The target is ribosomal RNA large subunit methyltransferase H, from bacteria.

Target sequence: MQIDLIAVGKRIPAWIESGFKEYTKRLPKNINFKLIEINPAVRGKSNSAENYKLKEEENINAALAKDSLMIIFDEHGKSISSTSLAKKLQSWNDEQQHISLIIGGPDGLSDEIKKKANQTWSLSEMTLPHGLVRVMVVEQLYRAWSITQNHPYHRE

Starting minibinder sequence: SAMSPALRARALDVIRLMVPWFRATARGERMGIDEEEPEARAKALGLTEEELFEFYALLLETVREVNAEEEEEARRRQ

Here is the predicted structure of the unmutated complex.
Amino acid sequence: MQIDLIAVGKRIPAWIESGFKEYTKRLPKNINFKLIEINPAVRGKSNSAENYKLKEEENINAALAKDSLMIIFDEHGKSISSTSLAKKLQSWNDEQQHISLIIGGPDGLSDEIKKKANQTWSLSEMTLPHGLVRVMVVEQLYRAWSITQNHPYHRE
Amino acid sequence: SAMSPALRARALDVIRLMVPWFRATARGERMGIDEEEPEARAKALGLTEEELFEFYALLLETVREVNAEEEEEARRRQ
Repeated sequence: MQIDLIAVGKRIPAWIESGFKEYTKRLPKNINFKLIEINPAVRGKSNSAENYKLKEEENINAALAKDSLMIIFDEHGKSISSTSLAKKLQSWNDEQQHISLIIGGPDGLSDEIKKKANQTWSLSEMTLPHGLVRVMVVEQLYRAWSITQNHPYHRE
Repeated sequence: SAMSPALRARALDVIRLMVPWFRATARGERMGIDEEEPEARAKALGLTEEELFEFYALLLETVREVNAEEEEEARRRQ
């Protein structure tokens, strides 16, 4: 299966980037994982949150594979368990799915991206500081994989 | 465990420096924090790859615990 993580945000602190890499390098080879970083819109005195989201939307759409299952992360989305994600990983692998996981910038995602999404998920137990959201997403993928393998990691 | 008990305790001490930040974030509050201090202290631990992996597992577990505490506290204030 192919998983693209499209994340708005660059210049992530080195210690956060290191955590992200430790998880991504441990993903199994049947998960073809790719990070696509989107430049956040420059926040200025005269612009609205909506304008920043629209600028980021253009770059998200350019990075989005047209045939992918589009999943966005939003705090109002459906809570997803590690067990449920493990079942989805098995299905996605069996079907050779292409998945696009999308994390918005500081102001969230545009209404058009939200409407376009096939699914909207929440990391509701995880309100996270700057840059850690992508680490949590890849940790959730690793934890779900560990469940499919009965690997000790998933036990907490 | 990749970490000795002594190293694990030091790693948890580094993670504890981040707890006020995790808590403020869970409450929707902005908190000014020097993100470089946790990085510098984490680097000073001299972690191997396996120890670094365990460090991040502990960090994310701590975030989950803080978020659960704040969610419980929010329910009680209702």

All structures and binding effects here are computed estimates, and none has been tested experimentally.

## Variant 1: E49Y

With E49Y introduced, the binder's predicted affinity falls. E49, on binder helix 3, forms a salt bridge with target K25 while sitting near the like-charged target E22. Tyrosine only grazes target E22, K25 and R26, so losing the salt bridge probably costs more than removing the repulsion gains. The starting design remains the template.

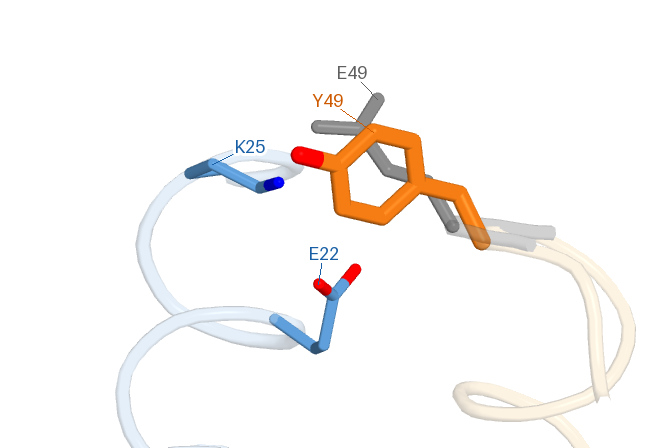
E49Y, with the old side chain in gray, the new one in orange, and target E22 and K25 in blue. Each close-up shows one of several predicted models, with close polar atoms joined by dashes; the text counts only contacts that most of the models share.

## Variant 2: E39M+E71A

The pair E39M+E71A is strongly favorable for predicted binding. On helix 2, methionine replaces a glutamate lying against target W15, plausibly giving the indole a better nonpolar partner. On helix 3, E71 has no stable contact, whereas alanine rests against target E125 and M126 and removes a negative charge near that glutamate.

Elsewhere, binder E35 now meets target W15, binder V63 reaches target M136, and binder N67 hydrogen-bonds to target S124. This variant cannot divide the credit between the edits. Both enter the template.

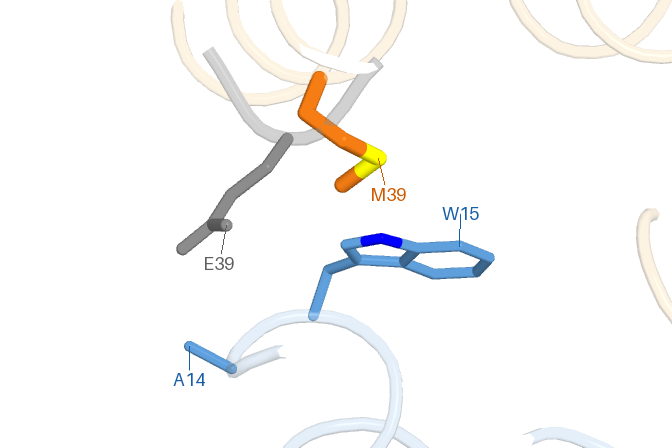
E39M beside target A14 and W15.

## Variant 3: E35H

The computed effect of E35H on binding is strongly negative. In the template, E35 on helix 2 lies against target W15 and hydrogen-bonds to it. With histidine there, the binder cannot be placed reliably, so no new contacts are available to explain the drop. The template keeps E35.

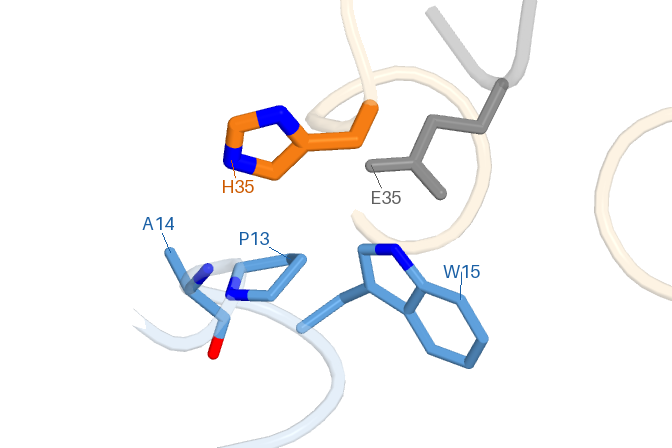
E35H with target P13, A14 and W15.

## Variant 4: N67W

If the binder takes on N67W, the complex is expected to form much less readily. N67 on helix 3 hydrogen-bonds to target S124 and touches target M126. Tryptophan instead contacts target L128, P129, L132 and M136, while binder W21 loses target P129 and binder T25 loses target T127 and L128. The large ring seems to sacrifice a hydrogen bond and crowd helix 1 off this loop.

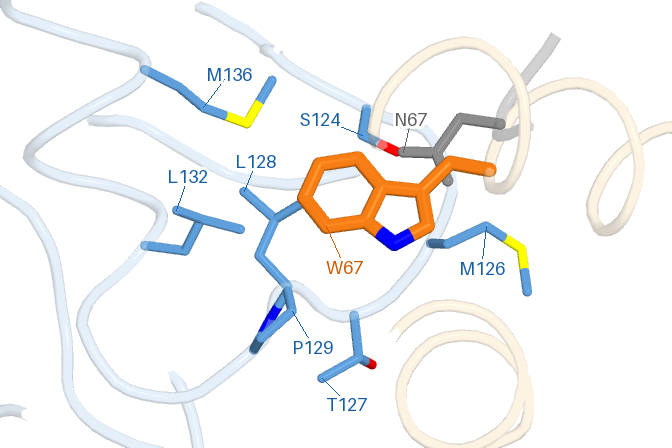
N67W among target S124, M126, L128, P129, L132 and M136.

## Variant 5: F22V

As a result of F22V, predicted affinity decreases sharply. Binder F22, on helix 1, only brushes target P129 and L132, yet the valine variant yields no dependable model of the complex. Such light contacts don't explain the loss. The ring may also support the binder's own fold, which a smaller, beta-branched residue could do poorly.

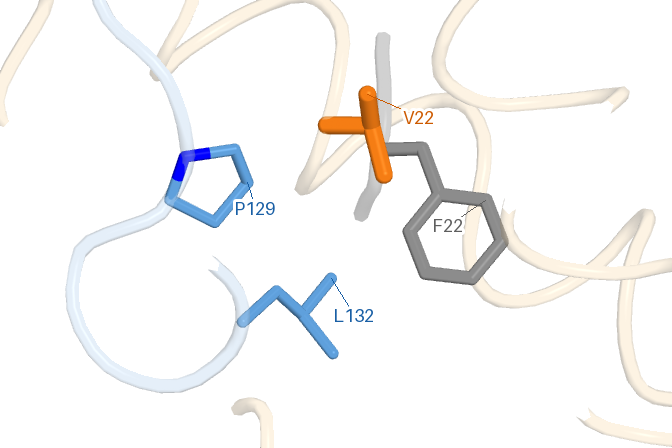
F22V near target P129 and L132.

## Variant 6: F53Y

Checked in silico, F53Y looks like a major downgrade. F53 on helix 3 nestles among target E22, Y23, R26, Y142 and Y153, and with tyrosine the binding arrangement becomes uncertain. Only a hydroxyl is added, which suggests that the pocket lacks either room or a hydrogen-bond partner for it.

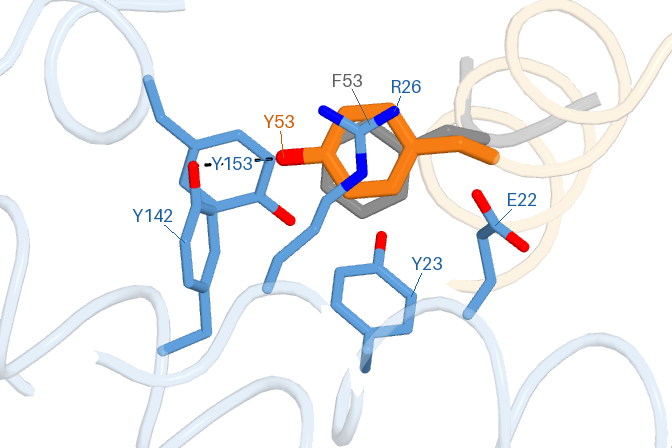
F53Y with target E22, Y23, R26, Y142 and Y153.

## Variant 7: L60K

With L60K in place, modeled affinity falls steeply. L60 on helix 3 presses against target Y23, V135 and E139. The lysine variant has no trustworthy docked structure. Although target E139 might look like a salt-bridge partner, the likelier reading is that this spot is too enclosed and nonpolar for a charge.

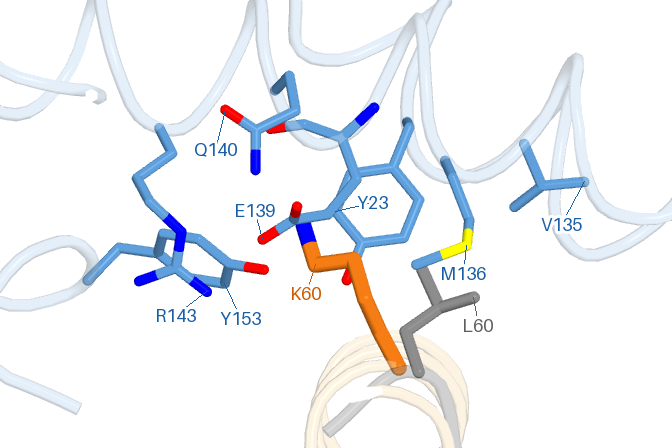
L60K laid onto the template's pose, with target residues including Y23, V135, M136 and E139.

## Variant 8: L59P+N67A

The combination L59P+N67A is predicted to be highly unfavorable, and no clear binding mode emerges. In the template, L59 touches target W15 and L132, while N67 engages target S124 and M126. Proline probably distorts helix 3, and alanine cannot make asparagine's side-chain hydrogen bond. Either or both could be responsible.

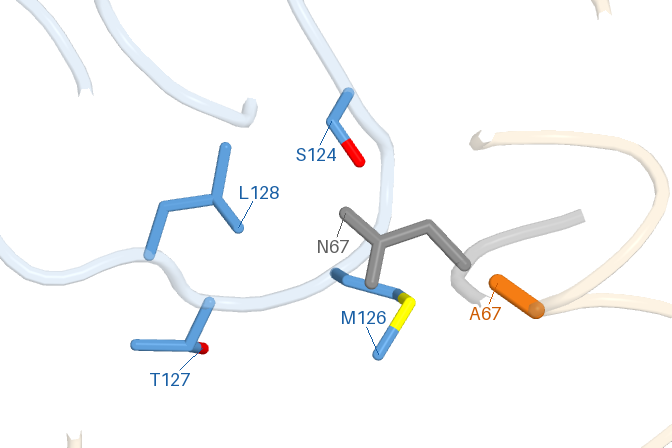
N67A with target S124, M126, T127 and L128.

## Variant 9: T25L+E70W

The modeled effect of T25L+E70W is strongly negative. Binder T25 on helix 1 fits against target T127, L128 and P129, but leucine keeps only P129. On helix 3, W70 touches target M126 just as E70 does. Binder W21, L52 and A71 also lose target W15, E22 and M126, respectively. The added bulk may shift the binder, though neither edit can be blamed alone.

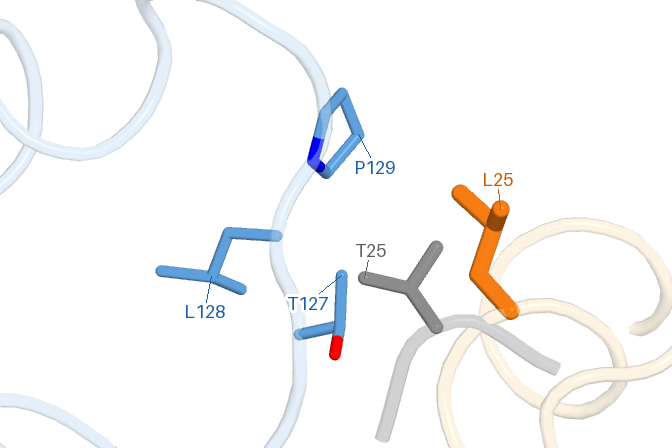
T25L beside target T127, L128 and P129.

## Variant 10: N67Y

Given N67Y, the complex is predicted to form less readily. Tyrosine lies against target M126 and L128 but gives up the hydrogen bond to target S124. Binder T25 again loses target T127 and L128, and binder R64 loses target M136. As with tryptophan, an aromatic ring appears to suit this loop less well than a small amide.

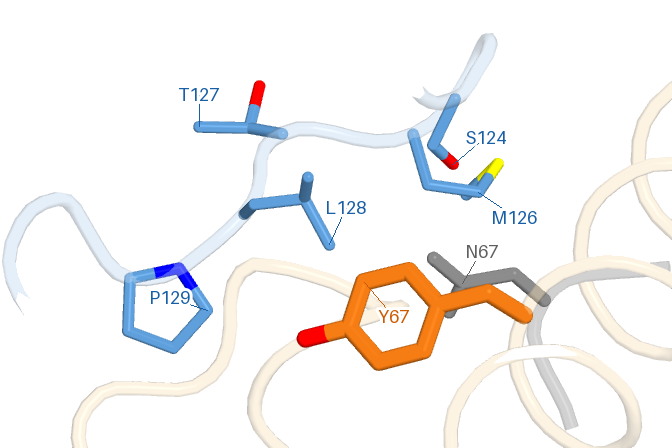
N67Y with target S124, M126, T127, L128 and P129.

## Variant 11: F22D

As a result of F22D, computed affinity drops a long way. Aspartate makes no lasting target contact, and binder W21 and T25 lose contacts along target T127 to P129. New contacts from binder A26, Y56 and V63, to target P129, E22 and L132 respectively, do not compensate. Together with F22V, this suggests that phenylalanine helps position helix 1.

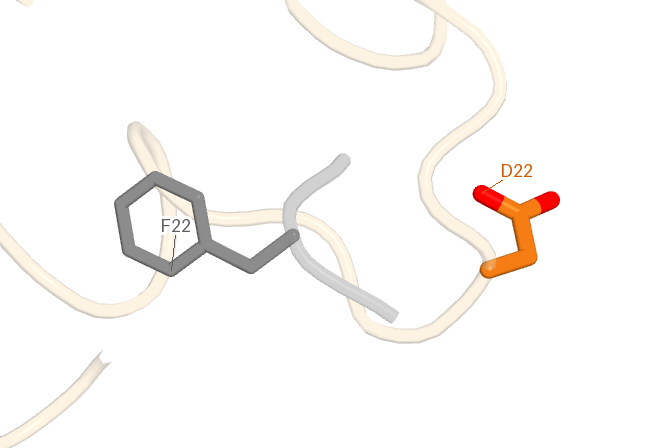
F22D, with the old binder laid onto the new pose and no target residue close enough to draw.

## Variant 12: M39E

In silico, M39E looks like a downgrade. The restored glutamate still touches target W15, but binder E35 no longer packs against that ring. Because A71 is retained, this reversal isolates position 39 and shows that methionine contributes to the predicted gain in variant 2, probably through better nonpolar packing. M39 stays.

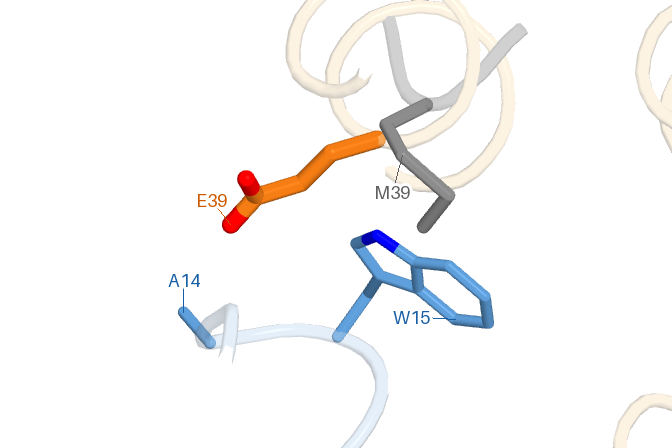
M39E beside target A14 and W15.

## Variant 13: A42I

With A42I introduced, predicted affinity rises. A42 on helix 2 makes no consistent contact, while the longer isoleucine reaches target W15. Binder P38 also joins in against W15, binder E35 trades its packing there for a backbone hydrogen bond, and binder F22 settles onto target P129. A fuller hydrophobic enclosure of the tryptophan is the likely benefit. I42 joins the template.

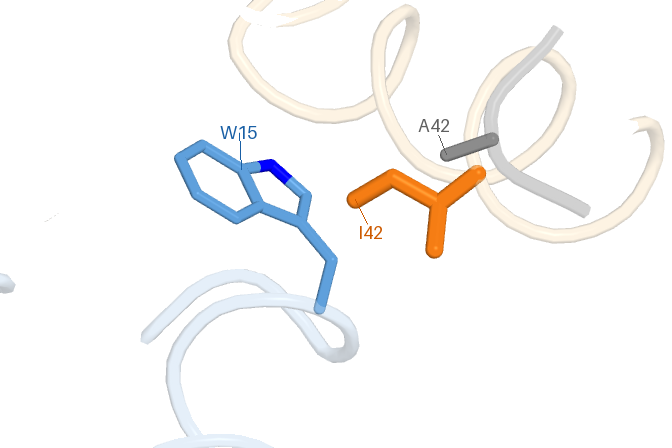
A42I next to target W15.

## Variant 14: Y56Q

Y56Q comes out as very unfavorable for modeled binding. Y56 on helix 3 hydrogen-bonds to the backbone of target W15 and lies across target W15, S18, G19 and E22. The glutamine variant cannot be docked with confidence. Glutamine can donate a hydrogen bond too, but presumably lacks the reach and flat surface needed along this target helix.

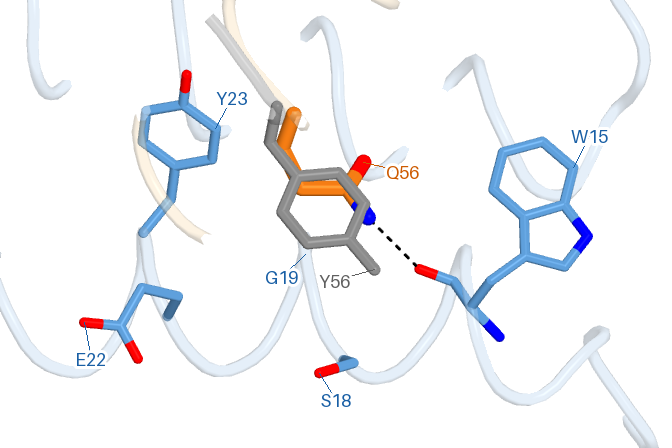
Y56Q with target W15, S18, G19, E22 and Y23.

## Variant 15: E36A+R64N

The predicted effect of E36A+R64N is negative. On helix 2, alanine loses the contact E36 makes with target P13. On helix 3, R64 rests on target M136 and forms a salt bridge with target E139, whereas asparagine merely skims M136. That bridge may outweigh arginine's repulsion from nearby target R143, but the two edits are not separated.

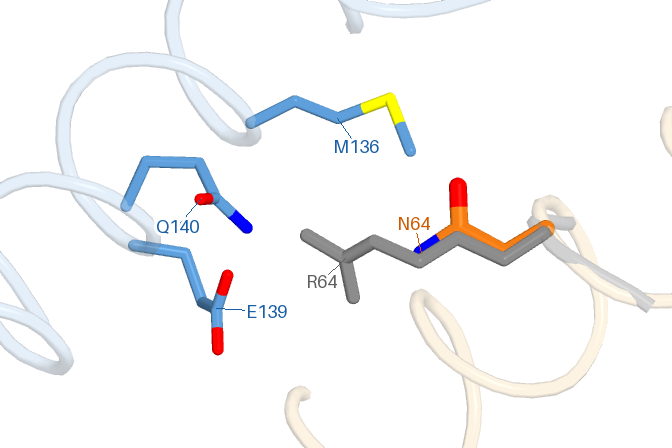
R64N with target M136, E139 and Q140.

## Variant 16: T25L+M39Y

If the binder carries T25L+M39Y, the complex is expected to form less readily. Y39 touches target A14 and W15, as methionine does, while L25 again keeps only target P129. Binder L60 and V63 gain target L132, but binder W21 loses target W15, and both W21 and F22 lose target P129. The recurring helix 1 losses cast suspicion on leucine, although it is never tested alone.

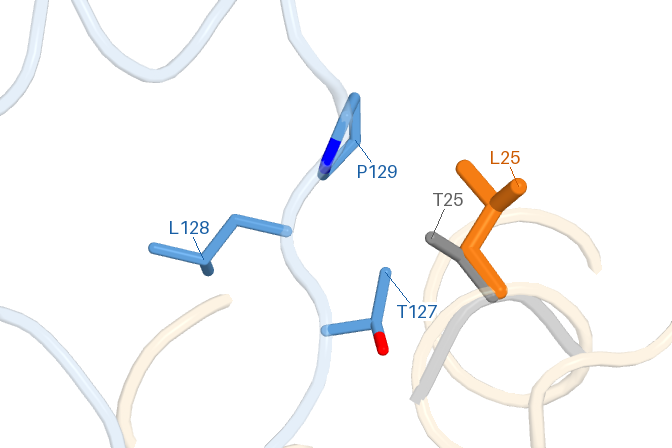
T25L against target T127, L128 and P129.

## Variant 17: E35H

As a result of E35H, predicted affinity increases. In the current template, E35 touches target P13 and makes a backbone hydrogen bond to target W15. Histidine keeps P13 and both packs against and hydrogen-bonds to W15, although binder M39 loses target A14. H35 is kept.

The same edit fares far worse in variant 3, and the two templates differ only by A42I. Perhaps I42 seats helix 2 so that the imidazole can fit beside the tryptophan.

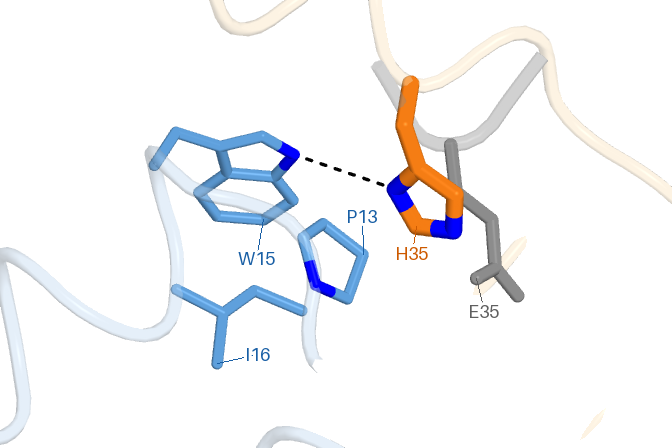
E35H with target P13, W15 and I16.

## What the predictions favor

Variant 17 is the best design overall, carrying E35H+E39M+A42I+E71A. It is predicted to bind far better than the start, and its interface is modeled with confidence.

Final sequence: SAMSPALRARALDVIRLMVPWFRATARGERMGIDHEEPMARIKALGLTEEELFEFYALLLETVREVNAEEAEEARRRQ

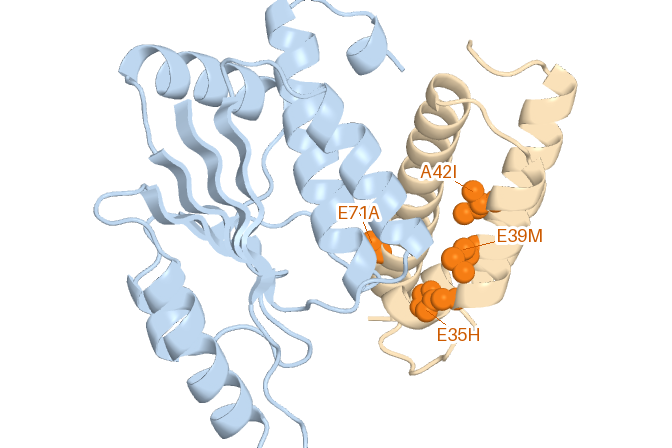
The final complex, with the target in pale blue, the binder in pale orange, and side chains that differ from the start as orange spheres.

The predictions favor surrounding target W15 with mostly nonpolar side chains: binder M18, W21, P38, M39, I42 and L59. Histidine at binder position 35 helps once I42 is present. Against the target's helices, they favor phenylalanine at binder position 53, tyrosine at 56 and leucine at 60, flanked by salt bridges from binder E49, E50 and R64 to target K25, R26 and E139, respectively.

Along the target loop from S124 to P129, the models prefer compact binder residues, namely T25, the hydrogen-bonding N67 and A71, with F22 retained on helix 1. They argue against aromatic bulk at binder position 67, a small or charged residue at 22, a hydroxyl at 53, losing the ring at 56, and charge at 39 or 60. Leucine at 25 and proline at 59 also look best avoided, though that evidence comes only from paired edits.